# Mutating a minibinder against 5-carboxymethyl-2-hydroxymuconate isomerase

The starting design is an 89-residue minibinder that rests two helices against surface loops of its target, 5-carboxymethyl-2-hydroxymuconate isomerase from Armatimonadota. All structures and effects on binding here are computed estimates, not measurements.

Target sequence: MPHLQIECCPKFNLGPLTDALVTEFCKIETVEPASVKAYYRYSEWFVGGEGAPNGFVHLTICVLSGRSPEILKSMSDRLYEVGIQHLAGQVLEPISWTVEVREMDRDTYRKGVVS

Starting binder: SYEELVAEARRRGREKARPIMRRAIELYRRERRERGRRPAEEYLEFLNEFAAVLQENYLRKAFRRSPRAAEAGLEEALRVSRRMVRRVR

Here is the predicted structure of the unmutated complex.
């Protein structure tokens, strides 16, 4: 069920980052690798607040509710570090890197395979 | 005045482009040493487009009250960027 949603501006070369994020995420105890979906999109441009960087990458980790706060924190901490390692060599000036975990409601989430 | 705003936007565009493009050229030269000319030229094209968006985001924010001034600044930034790219080829 996990969705790893990446948004960015400018368009980074997100293939390697996405691969690294999935790899690290799948090491986390409660994660079933076959259920992980990672994808990204980018904005053509954006407006930041005063003092904000001119570029950003944001990761939203969407998981079903019910995991402990410690597991959720581990998800954000570990994937934040992956981004630090992968993005530092690609940026032309400081950018915003952010990670959050969002819990999805088990009672309103549906999944399946269509064929 | 409008002319003064446009002149300031162009100045800030040049000042923004130079450090961004110096970093891009540094990354290009590293790629050229490590992977050769063709991959490095493809990478430089990507870096140049990446830089243009950073410059656009900067100028759109700095001159949000005057889109024409922001555009003039961006045109100037891109002119500087193109000149710097030509210098390394």

On the binder's first helix, Ile20, Arg23 and Ala24 gather around target Leu92, while Lys16 forms a salt bridge with target Glu93. On its second helix, Phe46, Phe50, Val53 and Leu54 cover target Pro10 to Phe12. Farther along, binder Asn57, Tyr58, Arg60 and Lys61 meet the target stretch from Trp45 to Asn54.

Each step mutates the running best and is compared with it.

## Step 1: Lys16Glu and Leu27Val

The predicted effect of Lys16Glu with Leu27Val is strongly unfavorable for binding. The variant cannot be placed reliably on the target. Glutamate would put a negative charge where lysine pairs with target Glu93, so repulsion is plausible. Binder Leu27 only grazes the target, but its shortening may contribute too.

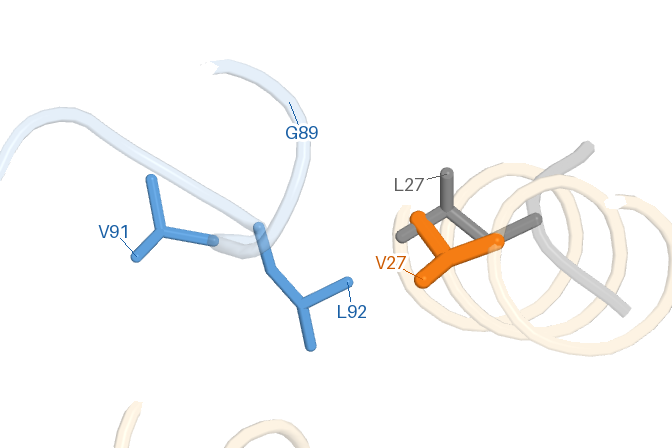
Leu27Val near target Gly89, Val91 and Leu92, with the old side chain gray, the new one orange and target residues blue. Dashes in these pictures mark polar contacts in a single prediction; a bond that most other predictions lack is treated as absent in the text.

## Step 2: Arg60Lys

The computed binding verdict on Arg60Lys is steady. Both long, positive side chains lie against target Trp45, which may explain the tolerance, although binder Asn57 loses its hydrogen bond to the backbone of target Phe46. The mutation is not kept.

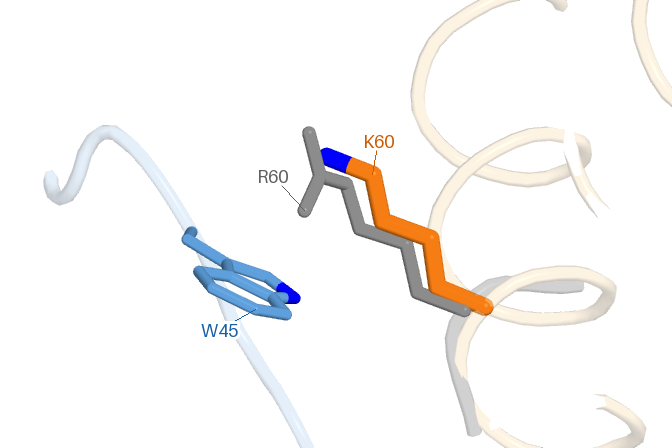
Arg60Lys beside target Trp45.

## Step 3: Ala51Glu and Arg60Tyr

Against this target, Ala51Glu with Arg60Tyr is predicted to be highly unfavorable. Binder position 51 still only brushes target Leu92, and Tyr60 here fails to keep arginine's contact with target Trp45. Binder Leu54 also loses target Leu92, and binder Lys61 its hydrogen bond to target Gly49. A charge beside the hydrophobic leucine may disturb the fit, but the two mutations are not separated here.

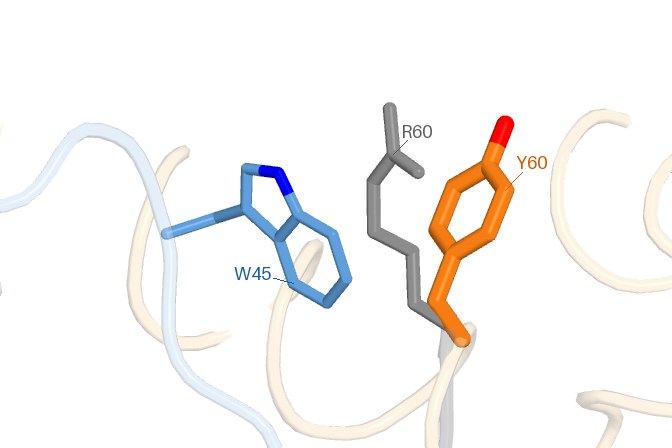
Arg60Tyr with target Trp45.

## Step 4: Ala51Pro and Lys61Glu

Following Ala51Pro and Lys61Glu, modelled binding is greatly reduced. No dependable arrangement of the complex emerges. Binder Lys61 donates hydrogen bonds to the backbone of target Gly49 and Ala52, which glutamate cannot do, and proline tends to break a helix. Either change could be responsible.

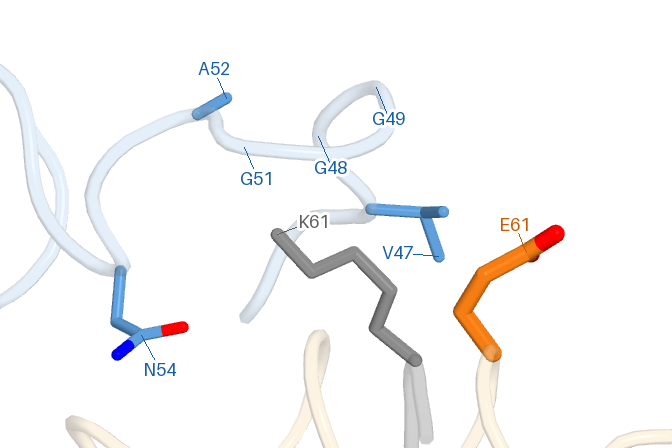
Lys61Glu, laid onto the earlier design's pose, near target Gly48, Gly49 and Ala52.

## Step 5: Val53Pro

Val53Pro has a strongly unfavorable effect on predicted binding. Valine sits against target Pro10, whereas the variant has no clear placement. Proline lacks the backbone NH that a helix uses for hydrogen bonding, so it probably distorts the binder's second helix within the interface.

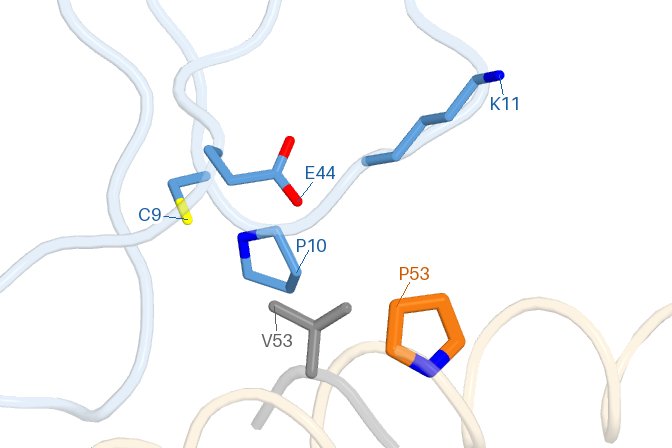
Val53Pro near target Cys9, Pro10, Lys11 and Glu44.

## Step 6: Lys16Ile and Val53Ile

With Lys16Ile and Val53Ile in the binder, the computed verdict is much worse. Binder Ile53 keeps valine's contact with target Pro10, but Ile16 only skims target Glu93 and cannot form the salt bridge. Binder Asn57 also stops nestling against target Asn54. The missing charge pair is a likely cause, though extra bulk at position 53 could matter too.

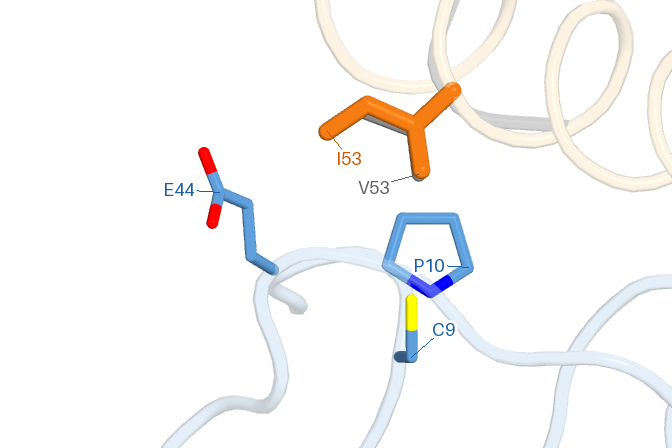
Val53Ile beside target Cys9, Pro10 and Glu44.

## Step 7: Leu27Val and Leu47Ile

For this target, Leu27Val with Leu47Ile is modelled as unfavorable. Binder position 27 stays marginal, while Ile47 makes fuller contact with target Leu92 than leucine does. Binder Phe50 gains target Val91, but binder Leu54 loses target Leu92. These branched side chains seem to redistribute the hydrophobic contact without improving it.

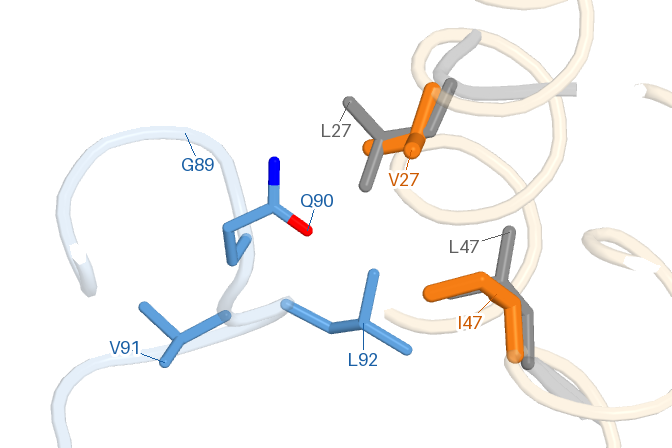
Leu27Val and Leu47Ile around target Gly89 to Leu92.

## Step 8: Lys61Ile

After Lys61Ile, predicted binding falls sharply. Lysine lies along target Gly48 and bonds to the backbone of target Gly49 and Ala52; with isoleucine, the binder finds no convincing position. A glycine-rich loop leaves its carbonyls accessible, which probably suits a long hydrogen-bond donor far better than a shorter, nonpolar side chain.

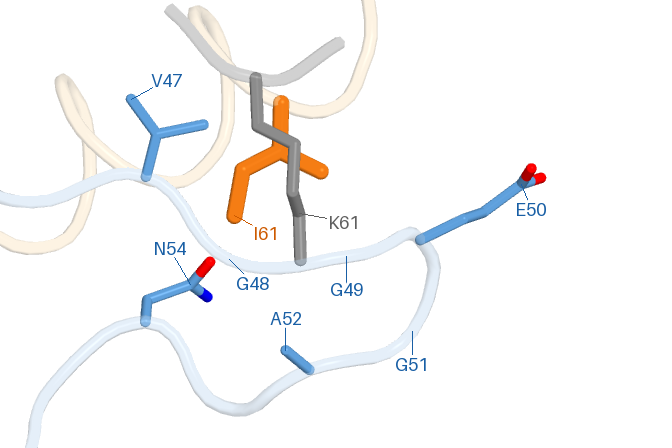
Lys61Ile beside target Val47 to Ala52 and Asn54.

## Step 9: Asn57Met

The expected effect of Asn57Met on binding is very unfavorable. Asparagine fits among target Trp45, Phe46 and Asn54 and hydrogen-bonds to the backbone of the last two. The variant's placement is too uncertain to read, but methionine is longer and lacks the amide, so both shape and polarity may be at fault.

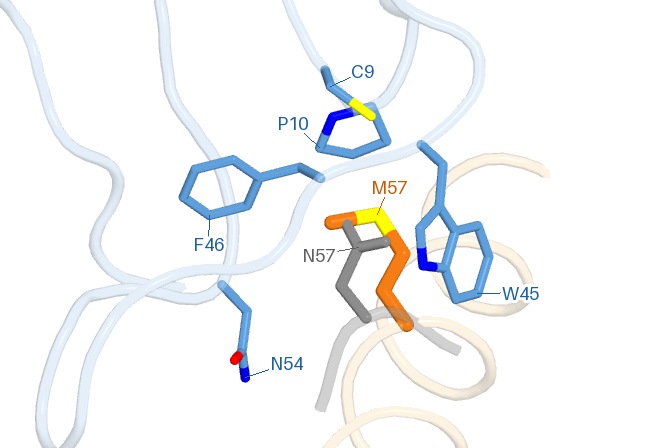
Asn57Met among target Pro10, Trp45, Phe46 and Asn54.

## Step 10: Ile20Leu and Phe50Tyr

The verdict on Ile20Leu with Phe50Tyr is that predicted binding worsens. Binder Leu20 retains target Leu92 and Glu93, while Tyr50 trades target Lys11 for Val91. Binder Arg23 and Leu27 gain contacts with target Val91 and Gln90 respectively, but binder Ala24 loses target Leu92 and binder Asn57 loses target Phe46. These mixed changes offer no clear explanation, and the starting design remains the running best.

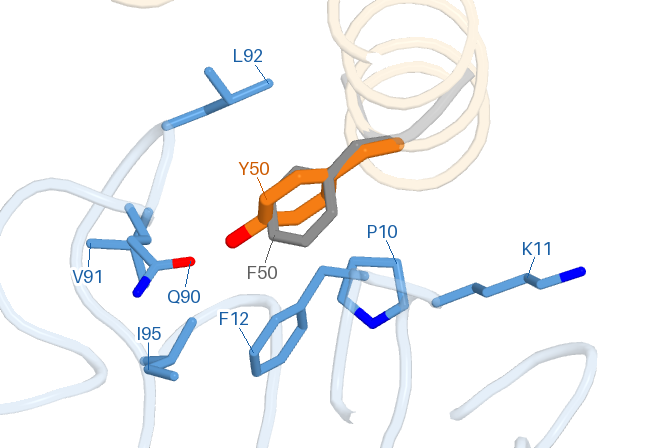
Phe50Tyr between target Pro10 to Phe12 and Gln90 to Leu92.

## Step 11: Gln55Met and Glu56Arg

Against the target, Gln55Met with Glu56Arg is predicted to be favorable. Neither original residue makes a lasting contact, nor does Met55, but binder Arg56 hydrogen-bonds to the backbone of target Glu44. Binder Asn57 meanwhile loses target Phe46. The new bond and a positive charge near an acidic residue may explain the gain, though methionine could help indirectly. Both mutations are carried forward.

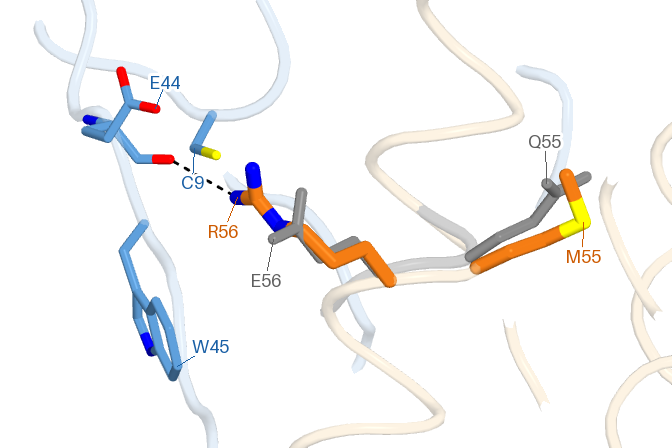
Glu56Arg and Gln55Met with target Cys9, Glu44 and Trp45.

## Step 12: Phe50Gln

Following Phe50Gln, computed binding is enhanced. Glutamine keeps the ring's contacts with target Pro10, Phe12 and Leu92 and adds a hydrogen bond to the backbone of target Lys11. Satisfying that polar group appears to outweigh two losses, binder Ala24 against target Leu92 and binder Leu54 against target Glu93. Gln50 joins the running best.

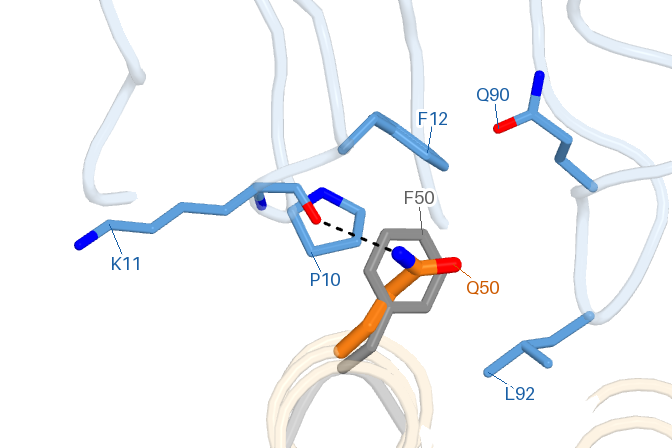
Phe50Gln near target Pro10, Lys11, Phe12 and Leu92.

## Step 13: Tyr58Lys

Tyr58Lys has an unfavorable effect on modelled binding. Lysine keeps the contact with target Asn54 and even adds a salt bridge to target Glu93, so the contacts alone do not explain the result. Perhaps a second partner for that glutamate adds too little to repay the loss of a rigid ring. Binder Tyr58 stays.

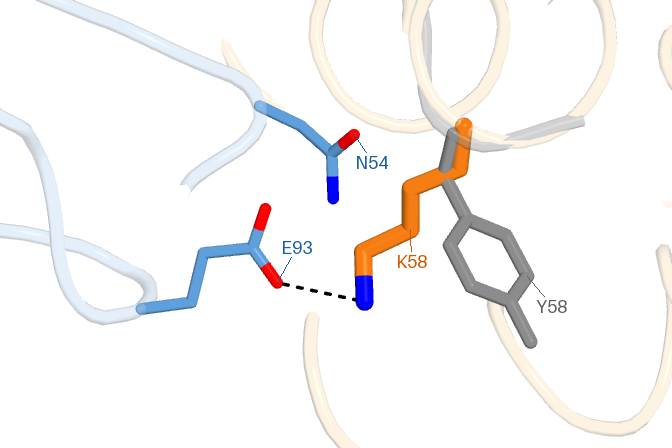
Tyr58Lys with target Asn54 and Glu93.

## Step 14: Phe46Leu and Arg60Tyr

With Phe46Leu and Arg60Tyr in the binder, the verdict is improved predicted binding. Binder Phe46 rests on target Phe12 and Asn13, whereas leucine only grazes target Lys11 and Asn13. Tyrosine takes over arginine's contact with target Trp45, which binder Arg56 now also reaches. Binder Leu47 gains target Leu92, and binder Gln50 shifts from target Leu92 toward Lys11.

An aromatic ring is a plausible partner for tryptophan, but neither mutation is tested alone. Arg60Tyr also appears in the much poorer variant of step 3, so the accompanying changes evidently matter. Both mutations are kept.

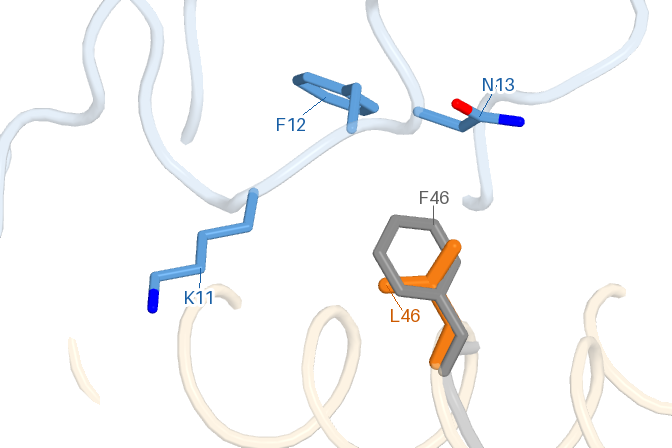
Phe46Leu beside target Lys11, Phe12 and Asn13.

## Step 15: Lys16Gln and Tyr58Trp

For this target, Lys16Gln with Tyr58Trp is computed to be unfavorable. Tryptophan meets target Asn54 as tyrosine does, but glutamine makes no consistent contact. Target Glu93 loses both its salt bridge and binder Ile20, while regaining binder Leu54. The lost charge pair is again a suspect, though the larger ring may share the blame. Neither mutation is kept.

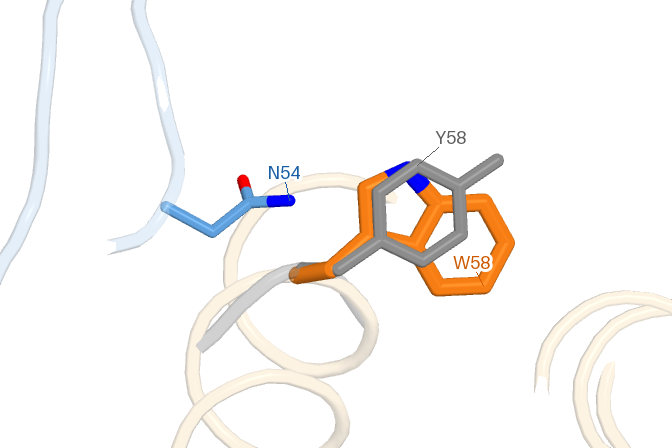
Tyr58Trp beside target Asn54.

## Step 16: Leu46Ile

After Leu46Ile, predicted binding is essentially unaltered. Leucine is only just in reach of target Lys11 and Asn13, and isoleucine has no regular partner, so there is probably little to lose here. Binder Leu47 gives up target Leu92 at no evident cost. The running best retains Leu46.

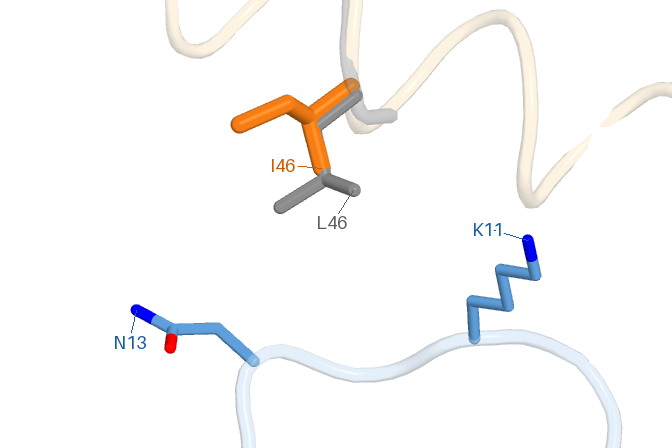
Leu46Ile near target Lys11 and Asn13.

## Step 17: Lys16Thr and Gln50Ile

The modelled effect of Lys16Thr with Gln50Ile is unfavorable for binding. Threonine gives up the salt bridge to target Glu93. Isoleucine still covers target Pro10 to Phe12 and adds target Leu92, but cannot hydrogen-bond to target Lys11. The extra nonpolar contact apparently fails to replace two polar interactions, whose separate costs are unknown. Both mutations are dropped.

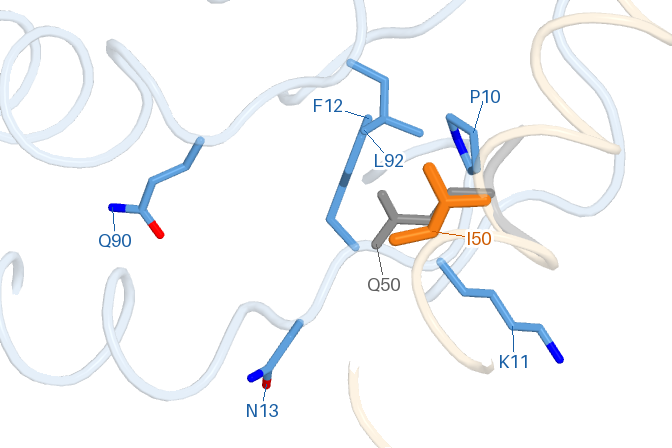
Gln50Ile among target Pro10, Lys11, Phe12 and Leu92.

## The resulting design

The overall best is the design from step 14, carrying Phe46Leu, Phe50Gln, Gln55Met, Glu56Arg and Arg60Tyr. It is predicted to bind far better than the start, with a confidently modelled interface.

Final binder: SYEELVAEARRRGREKARPIMRRAIELYRRERRERGRRPAEEYLELLNEQAAVLMRNYLYKAFRRSPRAAEAGLEEALRVSRRMVRRVR

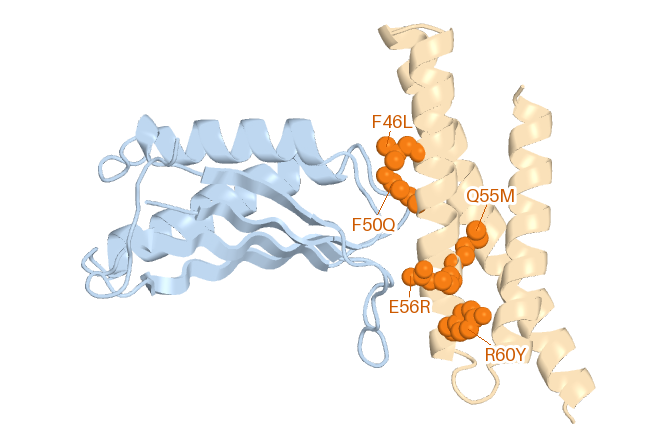
The whole final complex, with the target pale blue, the binder pale orange and side chains that differ from the start as orange spheres.

## What this target wants from a binder

The predictions favor side chains that hydrogen-bond to the exposed backbone of the target's loops. On the binder's second helix, Gln50, Arg56, Asn57 and Lys61 bond to target Lys11, Glu44, Asn54 and Gly49 respectively. Single mutations support an amide at positions 50 and 57 and a long donor at 61, while Arg56 is tested only alongside Met55. In the final model, binder Arg23 and Arg30 add backbone bonds to target Val91 and Gly89.

The predictions also favor a positive charge at binder position 16, opposite target Glu93. Every variant that replaces this lysine fares worse, although each carries a second mutation.

Nonpolar contacts complete the fit. Binder Ile20, Leu47 and Leu54 surround target Leu92, binder Val53 covers target Pro10, and binder Tyr58 lies against target Asn54. Binder position 60 can meet target Trp45 with arginine, lysine or, in a suitable setting, tyrosine, while binder position 46 accepts leucine or isoleucine.

The computed results argue against proline in the second helix, nonpolar replacements for binder Asn57 or Lys61, lysine at position 58 and, less certainly, an acid at position 51. An added contact, even a salt bridge, has to be weighed against what the original side chain already provides.